# Reading an antibody interface on an archaeal biotin carboxylation domain protein

## The starting design and how it sat

The target was a biotin carboxylation domain-containing protein from Archaea; the sequence used may be only one domain of it.

Target sequence: MTITQEEVKIRGHAIEVRINAENPWTLEPSPGRVWECIWPGGQGVRIDSHIHTGYDVPASFDSLLAKIIIWAPTRNGAIKKMIATLDEVILTGLDTLIPLHKKILNEEDFRNKEITIKYLEEHPKLITRGV

The binder was an antibody Fv, the paired variable domains of a heavy and a light chain.

Starting design: VH: QVQLTESGPGLVAPSQSLSITCTVSGFSLTRFTAHWVRQPPGKGLEWLVVIWAGGNAEYNSALKSRLSISKDNSKSQVFLKMNSLQTDDTAMYYCARIRSGGYWGQGTTLTVSS VL: DIELTQSPATLSVTPGDSVSLSCRASQSVYTQLHWYQQKSHESPRLLIKYASTLQSGIPSRFSGSGSGTDFTLSINSVETEDFGMYFCQQLQTPPLTFGGGTKLEIK

Predicted structure:
């Protein structure tokens, strides 16, 4: 089967959040040991992570623990599913950006382009242009 | 609902061993850490040990030579053993799920007395 | 071991007063700190998790702040049911030590 560029359609919306080991309010590194690590599952939920219970996280400014990728048919659906997924994550032993991501997603419920924390950090002007 | 319930012998003579059991419900010991904490009468709280989801343990170094923890995931039970009991081991013994949710049992009293 | 120093040891207040309880760690525990209330003959009750997050079911008059080595539990307009012992616990490095406690008592 051959698919041309015109026959390929982008369906739905994807959101990626990066779960860093940082204080969610000051953004300072939070070193520590992962004590409990429980990832949610479900359709349209992908978790890319190298960490496990007992993993020691060093103090560094970009200590990525996981990427959570959500797909849904609509943008609002993806945002709501991401919030629900973040609520189900159990990750203890250190501070993470999960509370910050939940706050941003609740305040950023727009018809703008697909938004991730990594995307916002790398391309702040693109977010402004999508307004 | 998350519940933890301790059971133990109540009264034990010096030099003998303590064996107490925590029975949990509402969560799986394969997913969460479980802790033991004690409190002597009228005194503060002393953390004793954690058993990790994978079954590894980490002990308070002050008591490590006398403590042993294990669990049976299929029975939802955590077991604490303490050897060579002395009168200053008299305390309320709690099991707890500390990091996620802050759930504590009601505790079981151990009295070490001749 | 990380020592937690709570002050004051005793706080005598009238219902309706607002109070702050201090917990100081001997080294940084980041935000890995819980606050508990314990009444006579009861198990500890989690009030504040991870320095500043109010536990579900706890009245909003309780709040927590701080990070690193200095932490504060605040009670806005103390009620008669709030009298009892208050403990902090650090969760950063085993042994997961507790502070010595602050007794909140009626004046």
């Amino acid at each position: 089967m051959t698919i041309t560029q015109e026959e390929v359609k982008i369906r739905g919306h994807a959101i990626e959040v990066r779960i860093n080991a940082e204080n969610p309010w000051t953004l300072e590194p939070s070193p520590g040991r992962v004590w409990e690590c429980i990832w949610p599952g479900g359709q349209g939920v992908r978790i890319d992570s190298h960490i496990h219970t007992g993993y020691d996280v060093p103090a560094s400014f970009d200590s990525l623990l996981a990427k959570i990728i959500i797909w849904a048919p609509t943008r609002n659906g993806a945002i709501k599913k991401m919030i629900a997924t973040l609520d189900e994550v159990i990750l203890t032993g250190l501070d993470t950006l999960i509370p910050l991501h939940k706050k941003i997603l609740n305040e950023e419920d727009f018809r703008n382009k697909e938004i991730t924390i990594k995307y916002l950090e790398e391309h702040p002007k693109l977010i402004t242009r999508g307004v | 609902q998350v519940q933890l319930t301790e059971s133990g012998p109540g009264l034990v003579a010096p030099s003998q061993s303590l064996s107490i059991t925590c029975t949990v419900s509402g969560f799986s010991l394969t997913r969460f850490t479980a802790h033991w904490v004690r409190q002597p009468p009228g005194k503060g709280l002393e953390w004793l040990v954690v058993i990790w989801a994978g079954g590894n343990a980490e002990y308070n170094s002050a008591l490590k030579s006398r403590l042993s923890i294990s669990k049976d995931n299929s029975k939802s039970q955590v077991f604490l053993k303490m050897n060579s009991l002395q009168t200053d081991d008299t305390a309320m013994y709690y099991c707890a799920r500390i990091r996620s949710g802050g759930y504590w049992g009601q505790g079981t009293t151990l009295t070490v007395s001749s | 071991d990380i020592e937690l120093t709570q002050s004051p040891a005793t706080l005598s207040v009238t219902p309706g007063d607002s109070v702050s309880l201090s917990c100081r760690a001997s080294q940084s525990v980041y935000t890995q700190l819980h606050w508990y209330q314990q009444k006579s003959h009861e198990s500890p009750r989690l009030l504040i998790k991870y320095a500043s997050t109010l536990q579900s079911g706890i009245p909003s008059r309780f709040s927590g702040s701080g990070s690193g080595t200095d932490f504060t539990l605040s009670i806005n307009s103390v009620e008669t049911e709030d009298f009892g012992m208050y403990f902090c616990q650090q969760l950063q490095t085993p042994p997961l030590t507790f502070g010595g406690g602050t007794k909140l008592e009626i004046k």

Residues are numbered sequentially along each chain shown. Nothing here was tested at the bench: the structures were modelled, and the binding outcomes were estimated by computer from predicted interface scores. Whether any of these designs really binds is unknown.

In the model, the antibody sat across target strands carrying Arg33, Trp35, Glu36, Ile38 and Ile90, and on nearby loops including Pro31 and Asp95. The heavy chain covered most of the strand surface. Its Phe32 lay on Ile38 and Ile90, its Thr33 and Ser100 hydrogen-bonded to Glu36, and its Glu58 formed a salt bridge with Arg33. Several residues from both chains surrounded Trp35, a large aromatic side chain. The light chain held the loops, with Tyr30 on Ser30 and Pro31, and Thr31 and Gln32 hydrogen-bonded to Asp95.

## The isoleucine patch, Trp35 and Glu36

The first design combined heavy Phe32Leu, in CDR-H1, with light Leu96Val, in CDR-L3. It was far inferior to the starting design by the score, so the start remained the running best. Phe32 had covered Ile38 and Ile90, while light Leu96 had rested on Trp35. The new model gave no dependable placement for either replacement. Both new side chains were still hydrophobic but smaller, so lost contact area may have contributed.

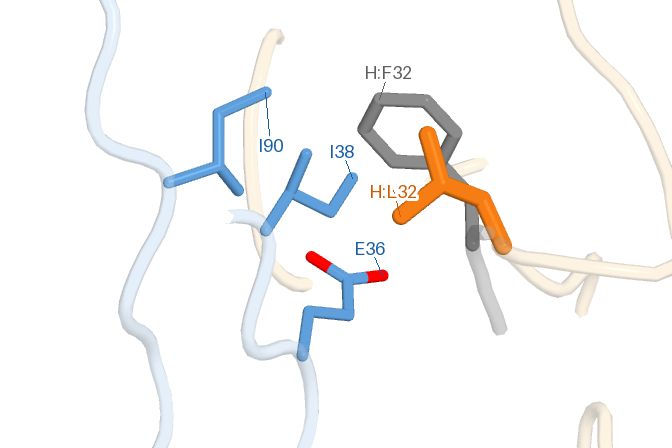
Heavy Phe32Leu laid onto the earlier design's pose, with the old side chain in gray, the new one in orange and target residues Glu36, Ile38 and Ile90 in blue. Here and below, any dashes link polar atoms that lie close in one sampled model; the discussion ignores those that don't recur across predictions.

The next design paired heavy Ser100Val, in CDR-H3, with light Leu96Val again. By the score it was far inferior, and the running best did not change. Ser100 had hydrogen-bonded to Glu36. Valine's side chain cannot form such a bond, a plausible part of the loss, though the light-chain replacement came with it and the new interface was not modelled reliably.

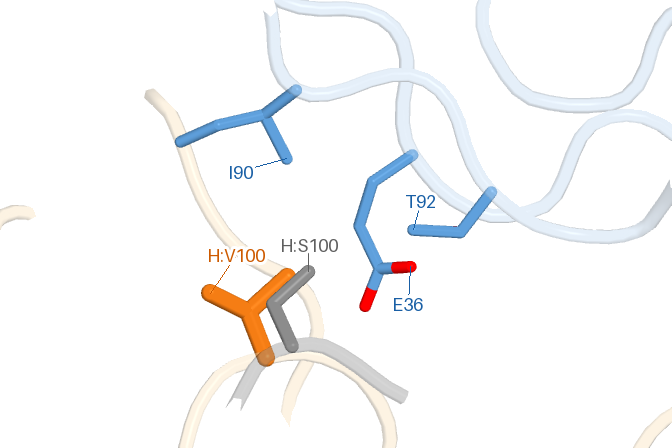
Heavy Ser100Val near target residues Glu36, Ile90 and Thr92.

Heavy His35Ser, in CDR-H1, then came together with light Tyr30Ala, in CDR-L1. This design too was far inferior by the score and was set aside. His35 had packed against Trp35, and light Tyr30 against Ser30 and Pro31. Each replacement swapped a ring for a much smaller side chain, which probably left less surface to pack. With no trustworthy pose, the two effects could not be separated.

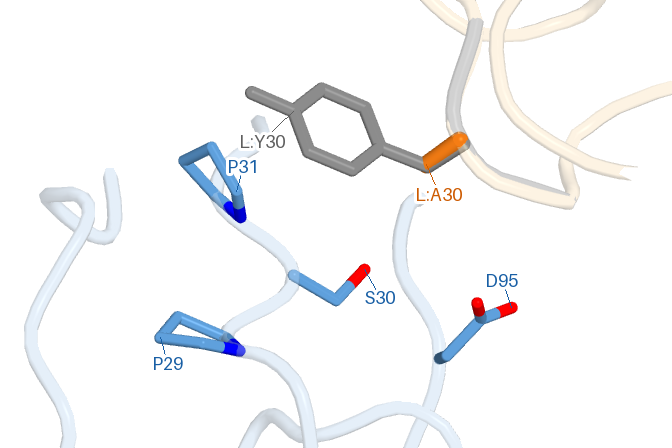
Light Tyr30Ala laid onto the earlier design's pose, beside target residues Pro29, Ser30, Pro31 and Asp95.

Two neighbors on Glu36 changed in the following design: heavy Thr33Asn and heavy Ser100Gly. The score placed it far below the running best, which stayed as it was. Thr33 had met Glu36 through hydrogen bonds from both its backbone and its side chain, and had packed there as well; Ser100 had added another hydrogen bond. Glycine has no side chain to make that bond. Asparagine is polar, but it lacks threonine's compact pairing of hydroxyl and methyl, which may matter here. The new contacts could not be read with confidence.

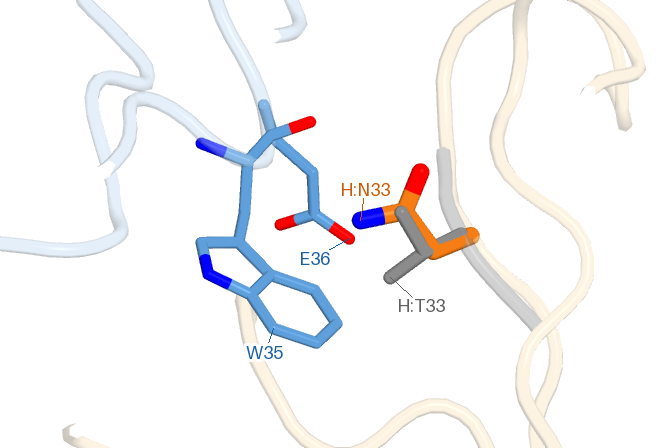
Heavy Thr33Asn laid onto the earlier design's pose, with target residues Trp35 and Glu36.

Heavy Phe32Val and light Leu96Arg made up the next design. It was far inferior by the score, and the starting design was still the one to build on. Valine offers less surface than phenylalanine to Ile38 and Ile90, and arginine brings a positive charge to a place where leucine had packed on Trp35. Either change could have hurt, but the uncertain model could not say which did.

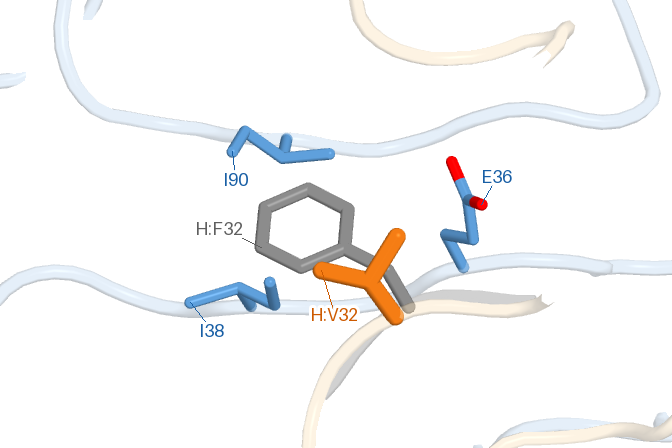
Heavy Phe32Val laid onto the earlier design's pose, with target residues Glu36, Ile38 and Ile90.

## CDR-H1 and CDR-H2 across the strands

The next design carried heavy Arg31Leu, in CDR-H1, and heavy Trp52Met, in CDR-H2. It was superior by the score and became the running best, with both replacements carried forward. Leu31 kept the packing on Ile38 that Arg31 had made. Met52 kept its contact with Trp35 but gave up those with Arg33 and Thr53. An uncharged side chain probably suits Ile38 better than arginine. The narrower reach of Met52 does not explain a gain, and the two contributions remain unseparated.

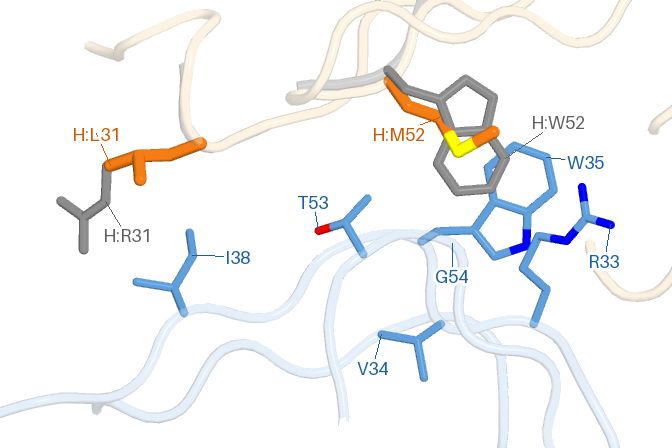
Heavy Trp52Met and heavy Arg31Leu near target residues Arg33, Val34, Trp35, Ile38, Thr53 and Gly54.

On that background, heavy Thr33Asn returned, now with heavy Val50Phe in CDR-H2. The result was far inferior by the score, and the running best held. Thr33 had kept its hydrogen bonds and packing at Glu36, and Val50 had packed on Trp35. Phenylalanine is much larger than valine, so crowding is one possible cause, but no reliable pose was available to show it.

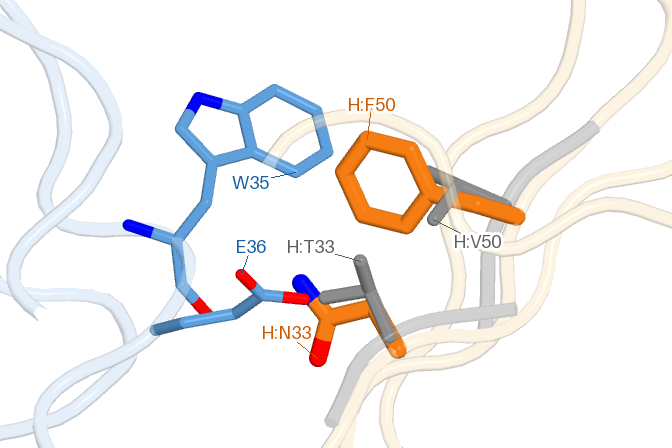
Heavy Thr33Asn laid onto the earlier design's pose, beside target residues Trp35 and Glu36.

Then came heavy Phe32Tyr with heavy Val50Leu. Again the design was far inferior by the score and was not kept. Tyrosine preserves the aromatic ring that had covered Ile38 and Ile90 but adds a polar hydroxyl, perhaps a poor match for two isoleucines. Leucine is bulkier than the valine that had sat on Trp35. The model did not settle the new position of either side chain.

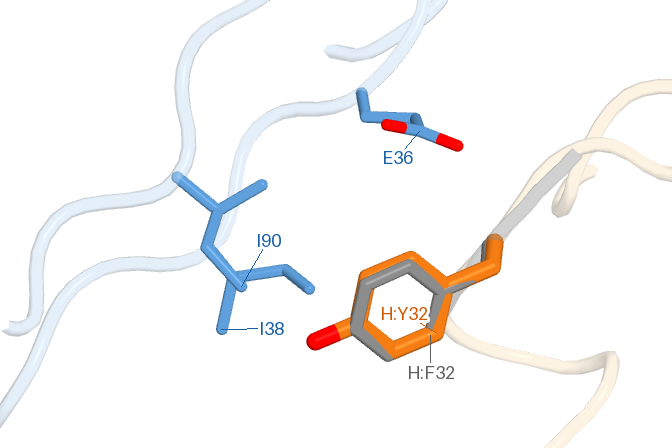
Heavy Phe32Tyr laid onto the earlier design's pose, with target residues Glu36, Ile38 and Ile90.

Heavy Val50Leu appeared once more, this time with light Tyr30Ile in CDR-L1. Judged by the score, this design was also far inferior, leaving the running best in place. Light Tyr30 had packed on Ser30 and Pro31. Isoleucine is hydrophobic but has no aromatic ring or hydroxyl, which may suit this mixed surface less well. Val50Leu was present too, and the predicted interface was too uncertain to divide the blame.

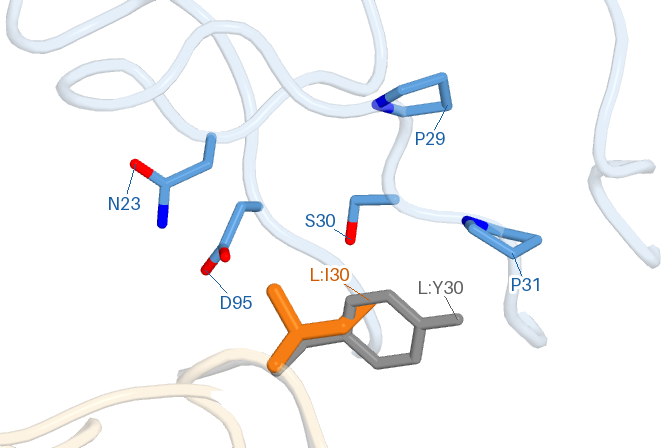
Light Tyr30Ile near target residues Asn23, Pro29, Ser30, Pro31 and Asp95.

## The light chain along the loops

Attention now shifts to the light chain, where one design joined Gln32Leu, in CDR-L1, to Tyr50Asn, in CDR-L2. It was inferior by the score, though not by the large margins seen earlier, and was not carried forward. Gln32 had packed on Leu94 and hydrogen-bonded to Asp95. Leu32 packed on Gly93 and Leu94, but its side chain cannot hydrogen-bond, a likely cost beside an acidic residue. Tyr50 had made only a slight contact with Thr92, and Asn50 made no lasting one. Elsewhere, light Leu96 packed on Trp35, a contact missing from the running best's model, while light Gln92 lost its hydrogen bond to the backbone of Pro31.

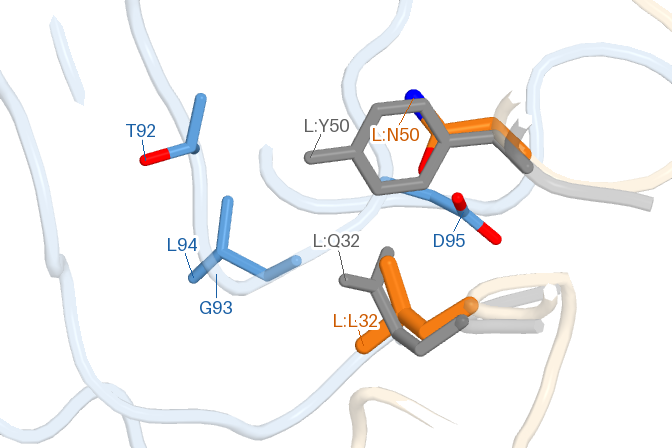
Light Gln32Leu and light Tyr50Asn near target residues Thr92, Gly93, Leu94 and Asp95.

Heavy Leu31Thr and light Tyr30His were introduced together next. This design was superior by the score and became the new running best, so both replacements stayed. Thr31 still packed on Ile38. His30 still packed on Ser30 but lost Pro31. Other contacts appeared: light Gln32 hydrogen-bonded to the backbone of Leu94, light Ser67 hydrogen-bonded to Asn23, and light Leu96 packed on Trp35. These added contacts may account for the predicted gain, but they cannot be assigned to one replacement.

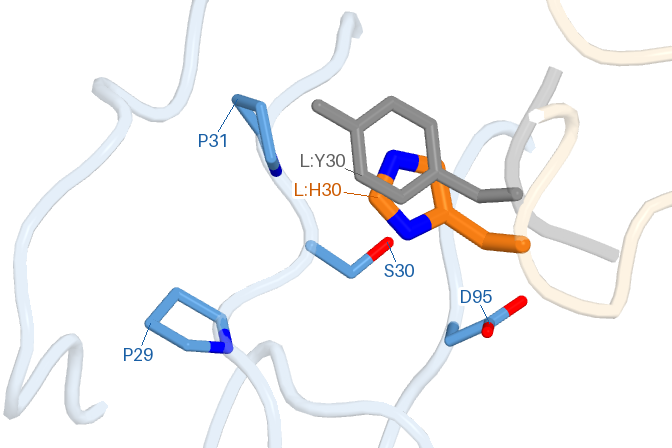
Light Tyr30His near target residues Pro29, Ser30, Pro31 and Asp95.

Heavy Thr33Ser and light Gln32Tyr followed in a single design. It fell far below the running best by the score, and neither was retained. Serine keeps threonine's hydroxyl but loses its methyl group, so it could have weakened the packing at Glu36. Tyrosine is larger than glutamine and lacks its amide, the group that had served Asp95 and the backbone of Leu94. No firm pose emerged to test either idea.

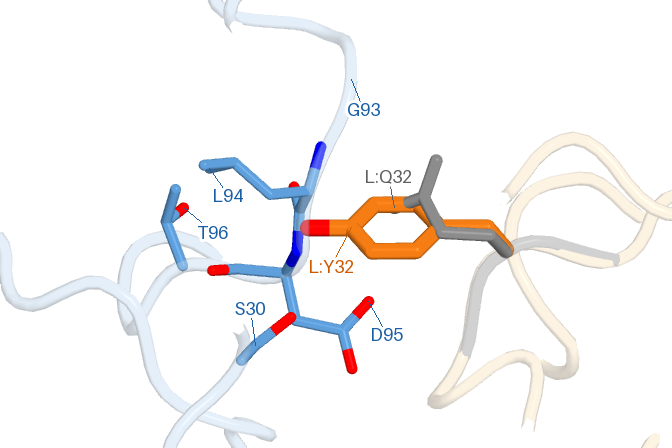
Light Gln32Tyr laid onto the earlier design's pose, with target residues Ser30, Gly93, Leu94, Asp95 and Thr96.

## CDR-H3 and its neighbors

Two heavy-chain positions facing Glu36 changed in the next design: Thr33Leu and Ser100Tyr. It was far inferior by the score and was dropped. Leucine cannot replace the hydrogen bond from threonine's side chain. Tyrosine does carry a hydroxyl, but on a far bulkier side chain than serine's, which may not fit in the same place. The contacts of the new pair could not be trusted.

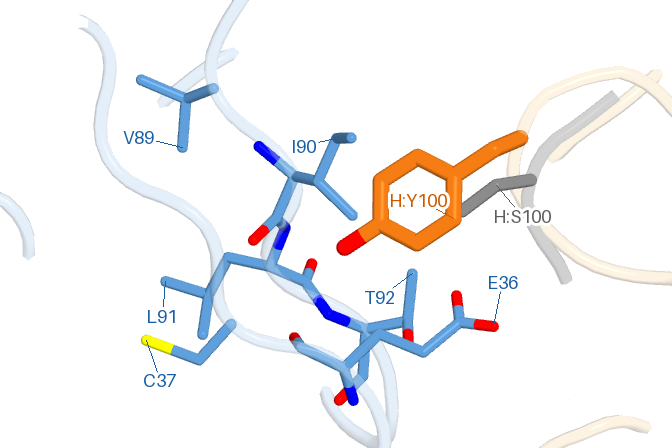
Heavy Ser100Tyr laid onto the earlier design's pose, with target residues Glu36, Cys37, Val89, Ile90, Leu91 and Thr92.

Glycine was then placed at two sites, as heavy Ser100Gly and light Leu96Gly. By the score the design was far inferior, and the running best was unchanged. The antibody was modelled in a different pose, in which neither glycine kept a steady contact with the target. Ser100 had bonded to Glu36 and Leu96 had packed on Trp35; removing both side chains probably weakened the original arrangement.

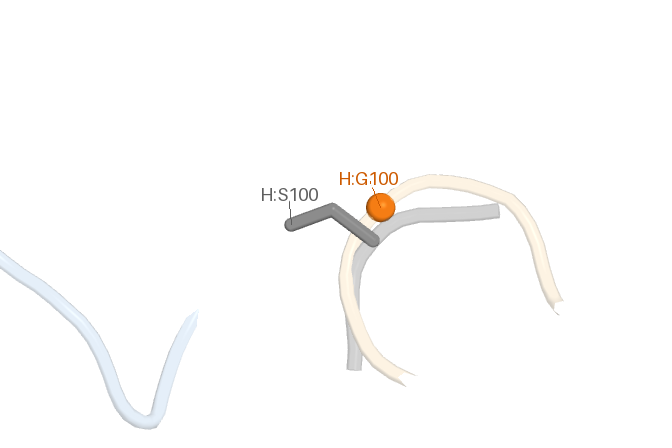
Heavy Ser100Gly, with the old binder laid onto the new pose, where no target residue is close enough to be drawn.

Light Thr31Arg and light Gln32Ile, side by side in CDR-L1, formed the next design. The score ranked it far inferior, so both were left behind. Thr31 had hydrogen-bonded to Asp95 through its backbone and its side chain, and had packed there too. Arginine's positive charge might seem a good match for Asp95, yet the prediction showed no benefit. Isoleucine cannot make glutamine's hydrogen bonds, which may be part of the reason. The model placed neither residue securely.

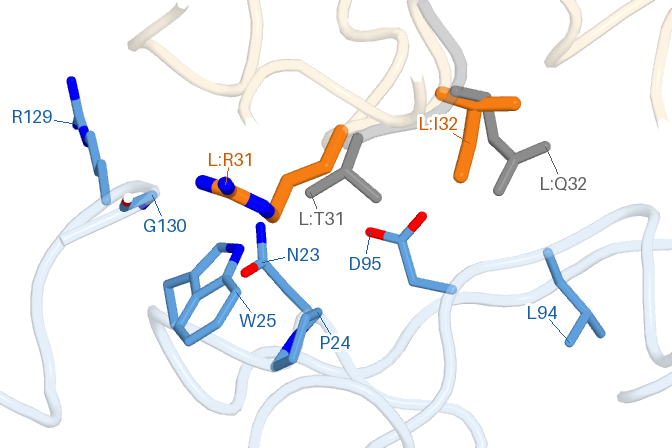
Light Gln32Ile and light Thr31Arg laid onto the earlier design's pose, with target residues Asn23, Pro24, Trp25, Leu94, Asp95, Arg129 and Gly130.

Heavy Ser100Gly was tried again, now with light Ser52Ala in CDR-L2. This design was far inferior by the score, and the running best stood. Light Ser52 had made only a marginal contact with Trp25, so the lost hydrogen bond between heavy Ser100 and Glu36 is the more likely source of trouble. That remains an inference, since the new interface was not predicted with confidence.

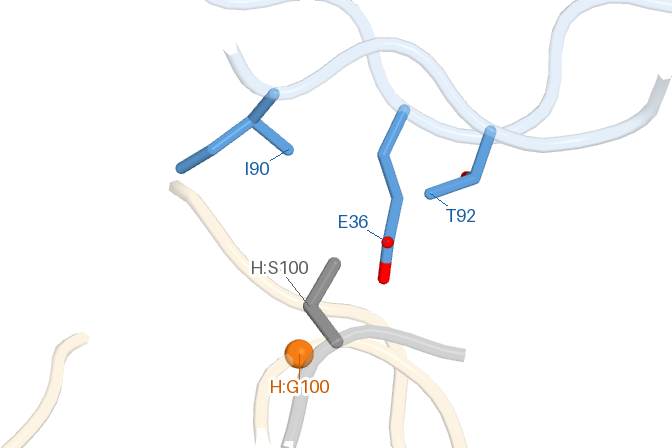
Heavy Ser100Gly laid onto the earlier design's pose, with target residues Glu36, Ile90 and Thr92.

Finally, heavy Thr31Leu was combined with heavy Arg99Phe, in CDR-H3. The design was superior by the score, and both replacements were adopted. Leu31 kept the packing on Ile38. Arg99 had packed on Trp35 and Thr92; Phe99 held both and added Glu36. An aromatic ring probably suits Trp35 well. Heavy Glu58 also came to pack on Trp35, while light Leu96 lost its contact there. The separate effects of the two replacements are unknown.

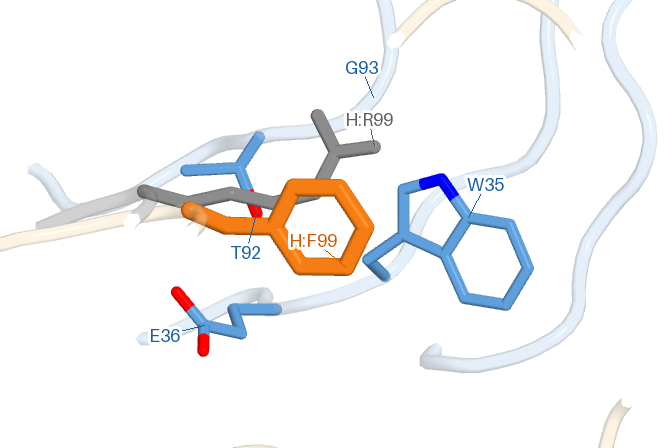
Heavy Arg99Phe near target residues Trp35, Glu36, Thr92 and Gly93.

This was the overall best design, far superior to the start by the score. It differed from the start by heavy Arg31Leu, Trp52Met and Arg99Phe, and light Tyr30His.

Final design: VH: QVQLTESGPGLVAPSQSLSITCTVSGFSLTLFTAHWVRQPPGKGLEWLVVIMAGGNAEYNSALKSRLSISKDNSKSQVFLKMNSLQTDDTAMYYCARIFSGGYWGQGTTLTVSS VL: DIELTQSPATLSVTPGDSVSLSCRASQSVHTQLHWYQQKSHESPRLLIKYASTLQSGIPSRFSGSGSGTDFTLSINSVETEDFGMYFCQQLQTPPLTFGGGTKLEIK

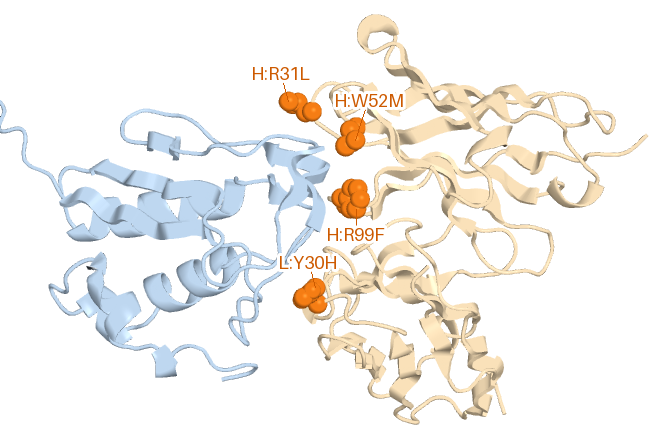
The whole final complex, with the target in pale blue, the binder in pale orange and the side chains that differ from the start as orange spheres.

## What this target wants from a binder

The predictions favor a heavy chain that covers Trp35 and the isoleucines while satisfying Glu36. Position 32 favors phenylalanine over leucine, valine or tyrosine, and position 50 favors valine over larger hydrophobic residues. At position 31, uncharged leucine or threonine appeared in the improved designs. Met52 and Phe99 were also favored in combination, with Phe99 offering a ring to Trp35.

Near Glu36, the predictions favor keeping threonine at heavy 33 and serine at heavy 100. Asparagine, serine and leucine failed to improve the first site; valine, glycine and tyrosine failed at the second. A small side chain with a hydroxyl seems to suit both, with threonine's methyl perhaps helping at 33. Heavy Glu58 kept its salt bridge with Arg33 in the final model and was never varied, so it is a sensible residue to preserve.

On the light chain, Gln32 should keep its polar link to Asp95 and Leu94, and Thr31 is better left alone than replaced by arginine. His30 was favored in combination, while alanine and isoleucine were not. Leu96 is worth keeping even though its contact with Trp35 came and went, since valine, arginine and glycine all appeared in far inferior designs.

The main things to avoid are extra bulk at heavy 50, lost hydrogen bonds at Glu36 or Asp95, and shrinking the ring at heavy 32. Because every design changed two positions at once, these are predicted preferences, not isolated effects.